# Nanobody design against ParE

The target is the plasmid stabilization system protein ParE, from Propionibacteriaceae.

Target sequence: MSRPLHYSPEALAQLDELEIYLVERAGPRIADAYLDRLLAYCDRLAEDPIVGHHRDDLLPGLMTRVFEKSRVVCFLQTSSGVHVIAIYGSGQDWEHHLRDSAP

Starting nanobody, numbered sequentially along the chain: QVQLVESGGGLVQAGGSLTLSCVASGRTDSIKVMGWFRQAPGKEREFVAAIRWSSGDTNYADSVKGRFTISRDDAKNTVYLQMNSLKPEETAVYYCAASSSRYEIFLEETFDYWGQGTQVTVSS

In silico complex, binder last:
Amino acid sequence: MSRPLHYSPEALAQLDELEIYLVERAGPRIADAYLDRLLAYCDRLAEDPIVGHHRDDLLPGLMTRVFEKSRVVCFLQTSSGVHVIAIYGSGQDWEHHLRDSAP
Amino acid sequence: QVQLVESGGGLVQAGGSLTLSCVASGRTDSIKVMGWFRQAPGKEREFVAAIRWSSGDTNYADSVKGRFTISRDDAKNTVYLQMNSLKPEETAVYYCAASSSRYEIFLEETFDYWGQGTQVTVSS
Repeated sequence: MSRPLHYSPEALAQLDELEIYLVERAGPRIADAYLDRLLAYCDRLAEDPIVGHHRDDLLPGLMTRVFEKSRVVCFLQTSSGVHVIAIYGSGQDWEHHLRDSAP
Repeated sequence: QVQLVESGGGLVQAGGSLTLSCVASGRTDSIKVMGWFRQAPGKEREFVAAIRWSSGDTNYADSVKGRFTISRDDAKNTVYLQMNSLKPEETAVYYCAASSSRYEIFLEETFDYWGQGTQVTVSS
């Protein structure tokens, strides 16, 4: 049984920026394939078992997973589903950015 | 800008099989996801299956997992839905849909283009 998967506005904006970056760097064919793999990875976060690195120190209930050593996917598991709240580059100072962006 | 034409609908006995096809034409280079939705009489249209065009990764509604298979033929801009072990409650109009977005592919409002629908009737 899959759970609903949702994306925050911030995560969607980051994915849009990533697409632009990848098209410029590697062209549309490579960008399309990468983004599809990343988003398929995210789809599977909502499947059993839900596994990730727990980061309650950053945000209560936060989990993270690393995709292909390149992206850190930040998500919350709730009773209503899995919510992807951010996607950062692995070399980004994403922990600091996430603390500043928290409400 | 993108036209979707379904085919393959019809009448089938419960437990039987049917394959739907959907051909995309026009400005198809922007399509990121194709999928199938269905609407039974008096019901809301519901997600059935989707395929991510570049990777081939698939998603299915829980009610059809293990019985339905979505696939694609990139050269023909065609998506297929193989439906096995059909049940009478799967009687519906099946719609092909396409999206220029890779996100939230389970939601019908995310899909930009829709076919006219093809009737599938499963008799008991």

All structures and binding outcomes here are computed, and none has been checked by experiment.

## S54→F

The S54→F variant is expected to bind far more strongly than the starting nanobody, which has no reliable pose on the target. In CDR2, F54 lies against the target's helical D32 and D36, and its backbone hydrogen-bonds to D36. The broad ring probably gives the loop a surface to settle on. This variant becomes the current lead.

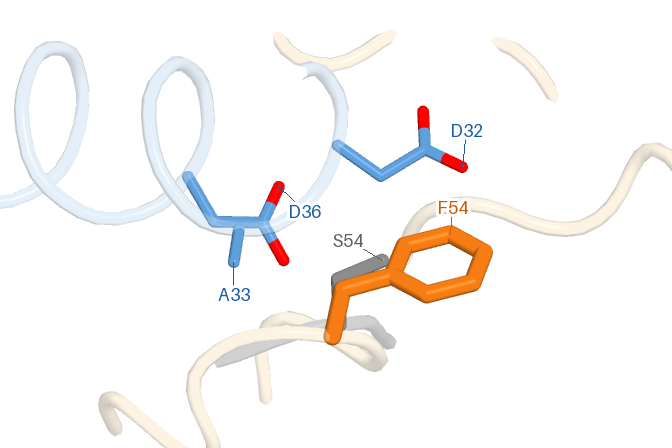
S54→F beside target D32, A33 and D36, with the old side chain gray, the new one orange and target residues blue. Throughout, dashed lines are the polar contacts of just the one model drawn; the text goes by what most predictions agree on, which may be fewer bonds.

## T110→G

Introduced into the lead, T110→G improves predicted affinity and is carried forward. Neither residue at this CDR3 position touches the target steadily, so contacts do not explain the gain. Glycine may let the loop bend more comfortably.

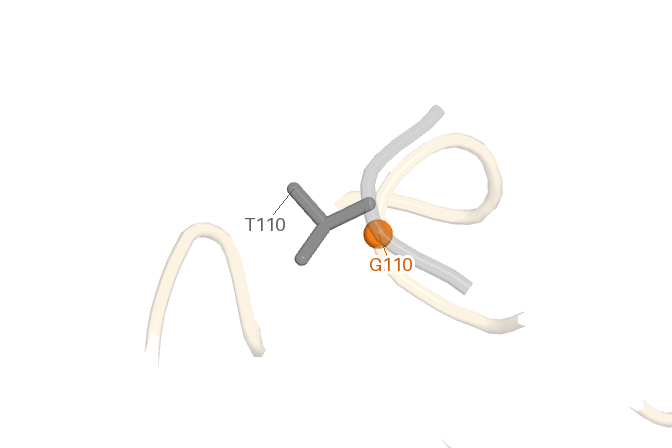
T110→G, with no target residue close enough to be drawn.

## R52→H

With R52→H, modelled binding is greatly weakened. R52 in CDR2 lies along target D36, L39 and A40 and forms a salt bridge with D43. Histidine keeps those neighbors but offers D43 only a hydrogen bond, and binder K65 and R102 lose salt bridges to target E47 and E19. The shorter side chain may span this site poorly, and new polar contacts elsewhere do not compensate.

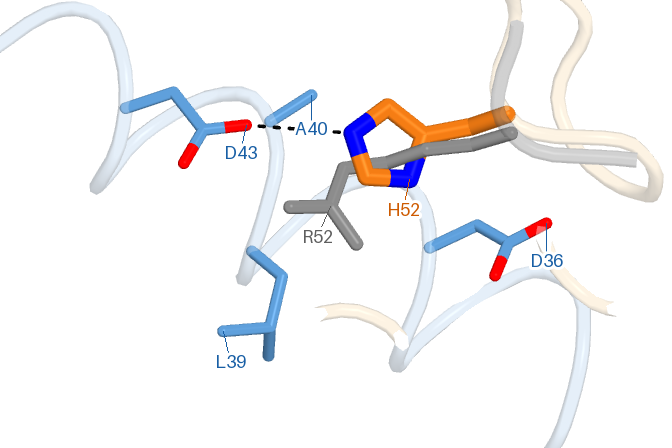
R52→H among target D36, L39, A40 and D43.

## W53→N

W53→N is predicted to lower affinity. Both residues only graze target D36, but binder K65 loses its salt bridge to target E47, and binder Y103 leaves target Y7. The tryptophan may therefore act indirectly, by supporting the shape of CDR2.

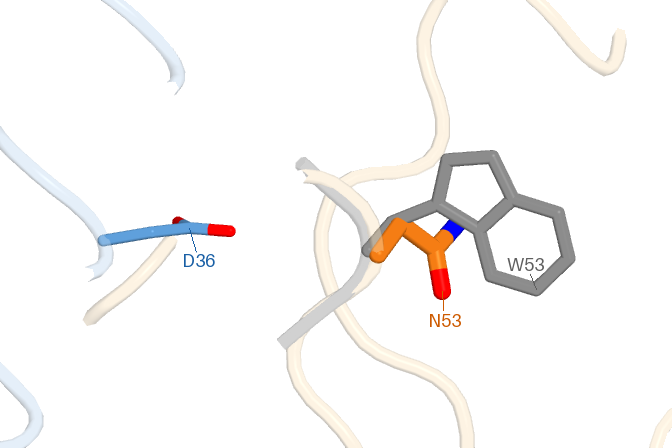
W53→N near target D36.

## R52→Y, S99→A and F111→Y

This variant is predicted to bind more strongly than the current lead, and it takes over as lead. Y52 covers target D36, L39 and A40 as arginine did, with a hydrogen bond to D43 replacing the salt bridge. Binder N59 gains hydrogen bonds to target D43 and R44, and the T58 backbone gains one to R44, although the salt bridges to target E19 and E47 disappear.

CDR3 positions 99 and 111 make no steady target contact before or after. Tyrosine's long ring and polar tip plausibly suit position 52, but the gain belongs to the three mutations together.

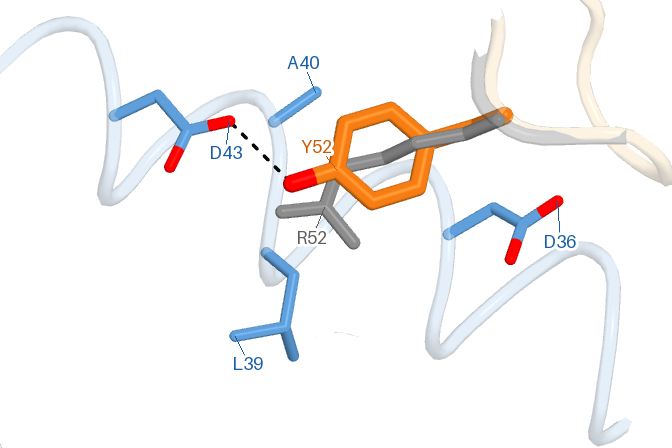
R52→Y among target D36, L39, A40 and D43.

## F54→L

Introduced into the lead, F54→L severely compromises predicted affinity. Leucine keeps the backbone hydrogen bond to target D36, but rests against D32 and A33 instead of D32 and D36. Binder Y103 also loses target Y7. Hydrophobicity alone seems insufficient here, and a flat ring probably fits the helix surface better.

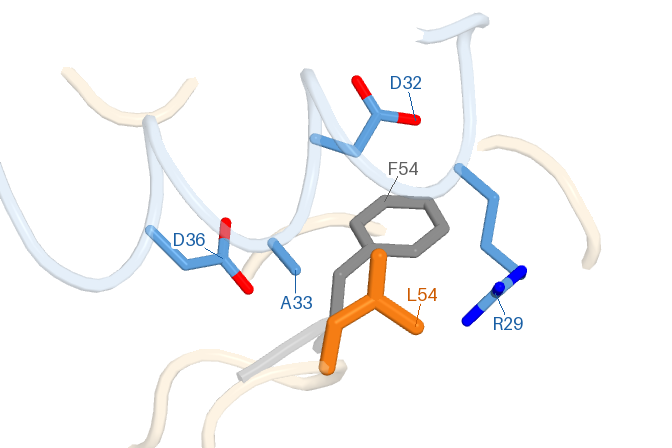
F54→L with target R29, D32, A33 and D36.

## Y52→W

When Y52→W enters the lead, computed binding is much weaker. Tryptophan touches target D36, A40 and D43 but gives up L39 and the hydrogen bond to D43. Binder N59 loses its hydrogen bonds to D43 and R44. The wider ring appears to disrupt this network, despite a new salt bridge from binder D57 to R44.

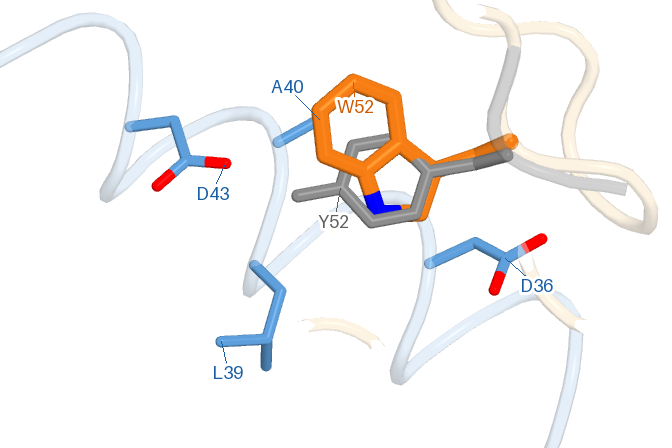
Y52→W among target D36, L39, A40 and D43.

## F54→K, S55→Y and R102→I

This combination is predicted to lower affinity sharply and leaves no dependable pose. It removes the F54 ring, enlarges S55 where it sits against target D36, and replaces R102 in CDR3. That arginine forms salt bridges with target D32 and D36, hydrogen-bonds to the D32 backbone, and lies along L35, D36 and L39. Isoleucine cannot supply the polar interactions, though any of the mutations could contribute to the loss.

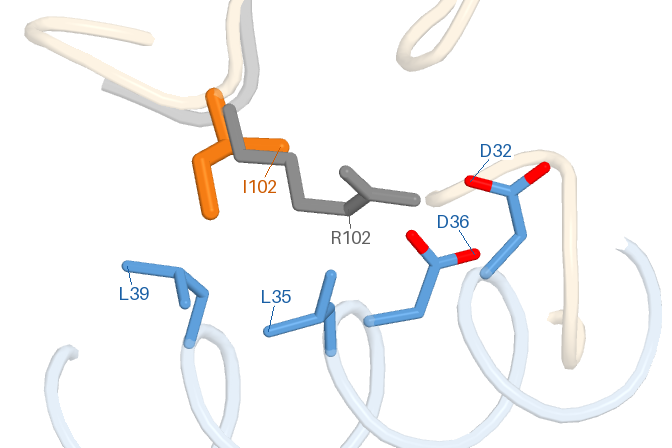
R102→I laid onto the earlier design's pose, with target D32, L35, D36 and L39.

## D57→F

The D57→F variant is expected to bind far more weakly than the current lead. Both side chains at this CDR2 position touch target A40, and binder S55 even gains a hydrogen bond to D36, so the contacts do not explain the drop. An acid may simply suit the neighborhood of target R37 and R44 better than a hydrophobic ring.

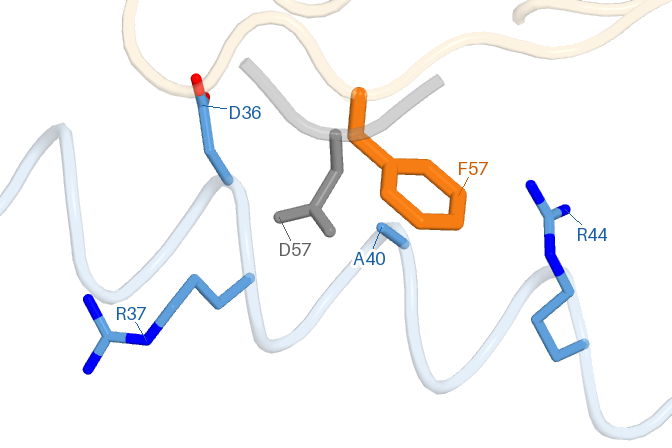
D57→F with target D36, R37, A40 and R44.

## F54→S, I105→A and F106→Y

Together, these mutations leave predicted affinity badly compromised. S54 keeps the backbone hydrogen bond to target D36 but, like leucine, sits against D32 and A33. Binder R102 loses its hydrogen bond to the D32 backbone and its packing against D36. In CDR3, position 105 still skims target D43 and position 106 still rests on it. Losing the ring at 54 is the likeliest cause, although this round does not isolate it.

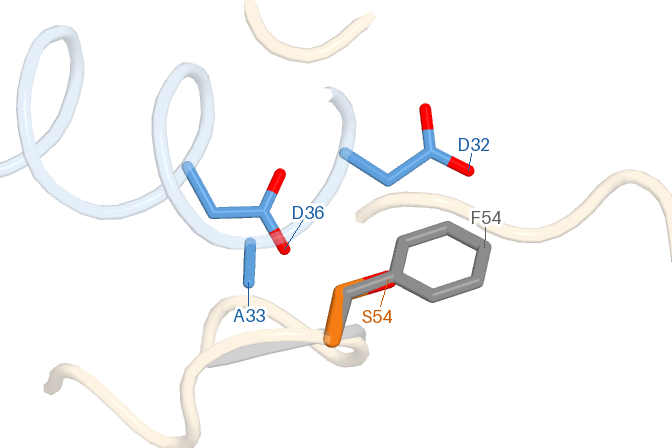
F54→S beside target D32, A33 and D36.

## F54→W

With F54→W, modelled binding is essentially unchanged, and the lead keeps phenylalanine. Tryptophan retains the contact with target D32 and the backbone hydrogen bond to D36, though it no longer lies against D36. Set beside leucine, this suggests that an aromatic face matters more than that particular contact.

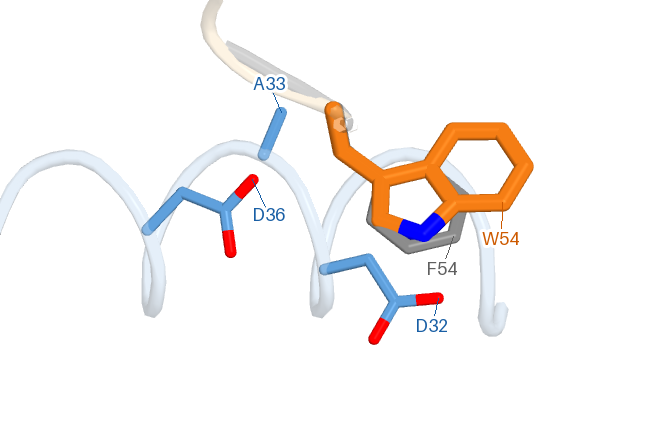
F54→W beside target D32, A33 and D36.

## S55→T

S55→T is predicted to preserve affinity, and the lead keeps serine. Threonine retains the packing and backbone hydrogen bond at target D36 and also reaches A33. Binder D62 gains hydrogen bonds to target S2, while binder Y103 loses target Y7. An extra methyl group seems to fit without net benefit.

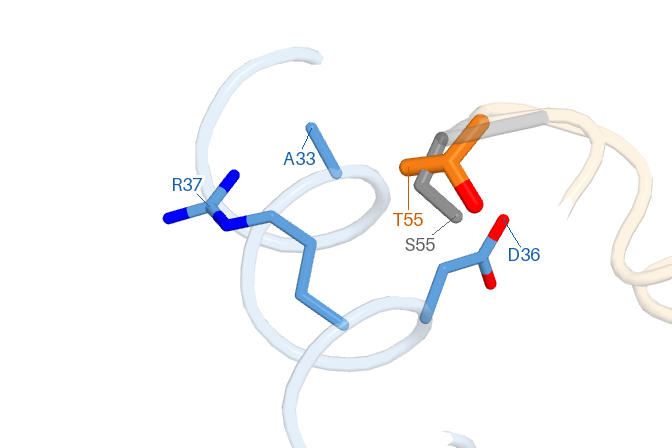
S55→T with target A33, D36 and R37.

## Y52→W, F54→A and R102→Y

This variant is predicted to bind far more weakly than the current lead, and it cannot be placed reliably on the target. It removes the Y52 hydroxyl near target D43, the F54 ring over D32 and D36, and the R102 charge that pairs with those two acids. Y52→W is already very costly alone, so the shares of the other mutations are unknown.

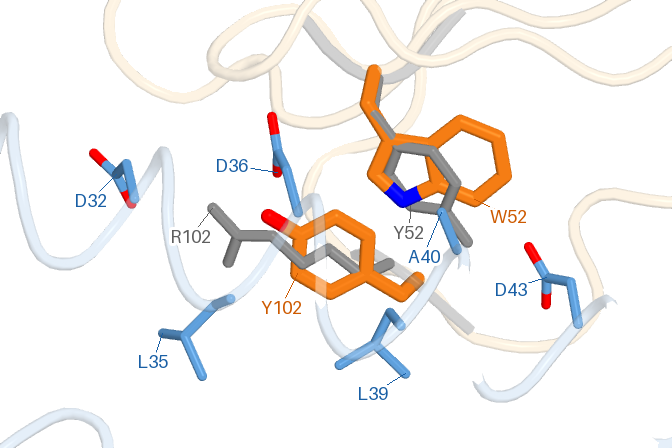
R102→Y and Y52→W laid onto the earlier design's pose, with target D32, L35, D36, L39, A40 and D43.

## Y52→R, D57→E and R102→G

Introduced together, these mutations compromise predicted affinity. R52 restores the salt bridge to target D43, and E57 keeps the A40 contact while pairing with R44. G102, however, merely brushes L39, leaving none of the arginine's bonds to D32 and D36. The pose survives, perhaps helped by the new salt bridges, but they apparently do not make up for what is lost.

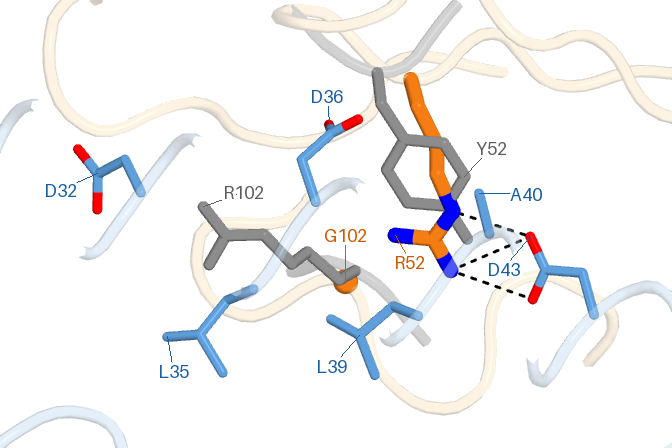
Y52→R and R102→G with target D32, L35, D36, L39, A40 and D43.

## S55→R

When S55→R is introduced into the lead, computed binding is weakened. Arginine keeps the interactions with target D36 and extends to A33 and R37, bringing its positive charge close to that of R37. Binder T58 and N59 lose their hydrogen bonds to target R44. Repulsion and bulk may both be shifting CDR2.

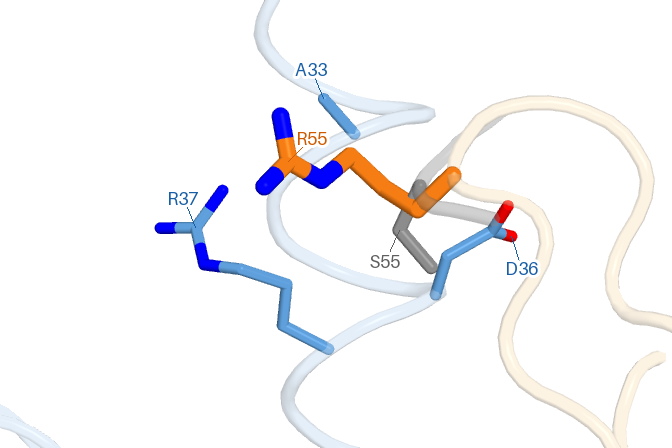
S55→R with target A33, D36 and R37.

## W53→L, S55→F and T58→P

This set is predicted to lower affinity. L53 grazes target D36 as tryptophan does, and P58 preserves the backbone hydrogen bond to R44. F55 keeps its backbone hydrogen bond to D36 but leans on R37 instead, and binder Y103 loses target Y7. The result fits a preference for tryptophan at 53 and a small residue at 55, without separating their effects from the proline's.

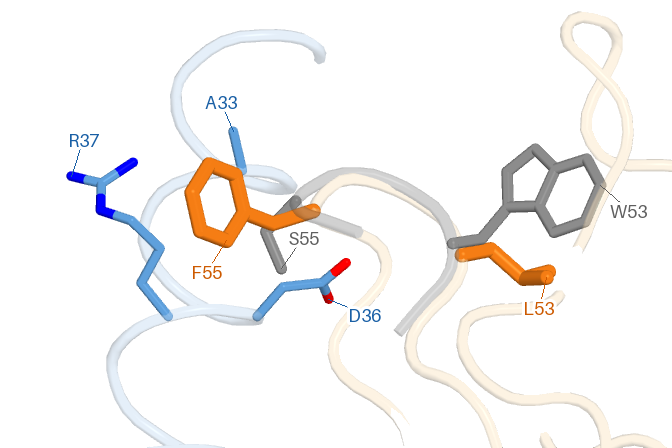
S55→F and W53→L with target A33, D36 and R37.

## R102→E

The R102→E variant is expected to bind far more weakly than the current lead, and no trustworthy pose remains. Glutamate puts a negative charge where arginine pairs with target D32 and D36, probably turning attraction into repulsion. As a lone mutation, it shows how sensitive the predicted interface is to this position.

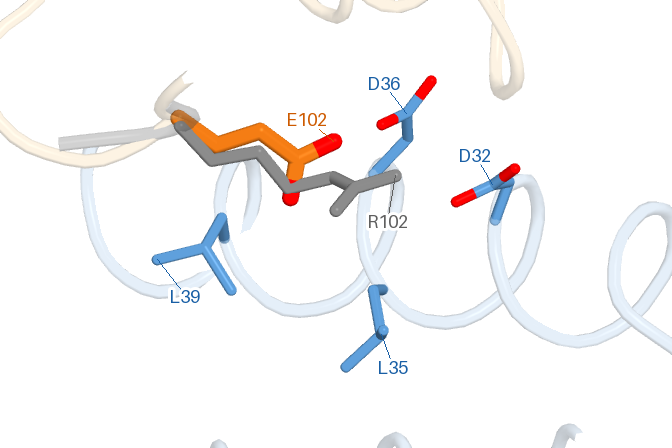
R102→E laid onto the earlier design's pose, with target D32, L35, D36 and L39.

## I105→F

Introduced into the lead, I105→F conserves predicted affinity and is not carried forward. Phenylalanine makes fuller contact with target D43 than isoleucine does, but binder F106 loses its own contact there, and the T58 backbone loses its hydrogen bond to target R44. The gain and losses appear to cancel.

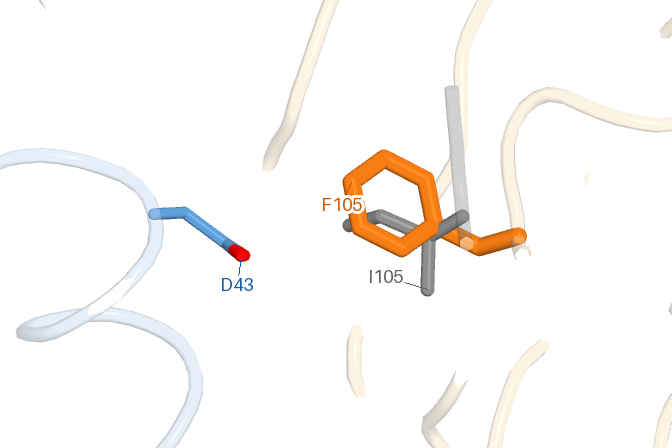
I105→F near target D43.

## Final design

The best design carries S54→F, T110→G, R52→Y, S99→A and F111→Y. Its interface is confidently modelled, and it is predicted to bind far better than the starting nanobody.

Final sequence: QVQLVESGGGLVQAGGSLTLSCVASGRTDSIKVMGWFRQAPGKEREFVAAIYWFSGDTNYADSVKGRFTISRDDAKNTVYLQMNSLKPEETAVYYCAAASSRYEIFLEEGYDYWGQGTQVTVSS

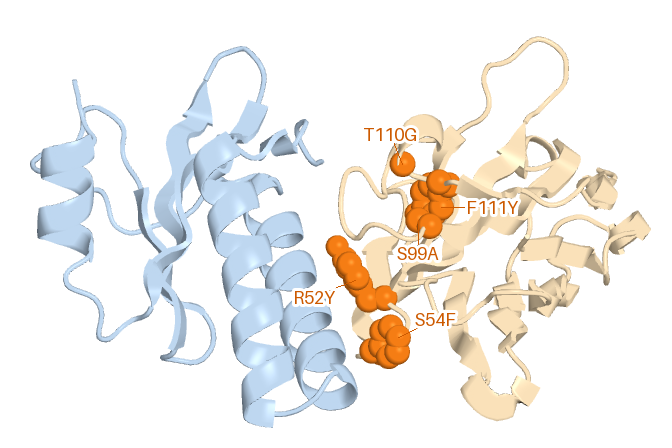
The final complex, with the target pale blue, the binder pale orange and side chains that differ from the start as orange spheres.

## What ParE wants from a binder

The predictions favor a binder whose CDR2 and CDR3 cover the helical face from target D32 to R44. At the D32 and D36 end, they favor arginine at binder position 102 to pair with the acids, an aromatic ring (F or W) at 54, and a small residue (S or T) at 55. Binder K32 adds a salt bridge to target D32.

Further along, the best design uses binder Y52 to cover target L39 and A40 and hydrogen-bond to D43, with arginine also workable. Binder D57 sits against A40, while N59 and the T58 backbone engage R44. Binder Y103 meets target Y7, L12, L15 and L39, and binder F106 rests on D43, although neither is mutated alone. Tryptophan at 53 and glycine at 110 are favored despite little or no direct contact.

The predictions argue against an acid at binder position 102, histidine or tryptophan at 52, asparagine at 53, leucine at 54, arginine at 55 beside target R37, and phenylalanine at 57. Added contacts or bulk bring no predicted benefit when they displace the interactions already along this helix.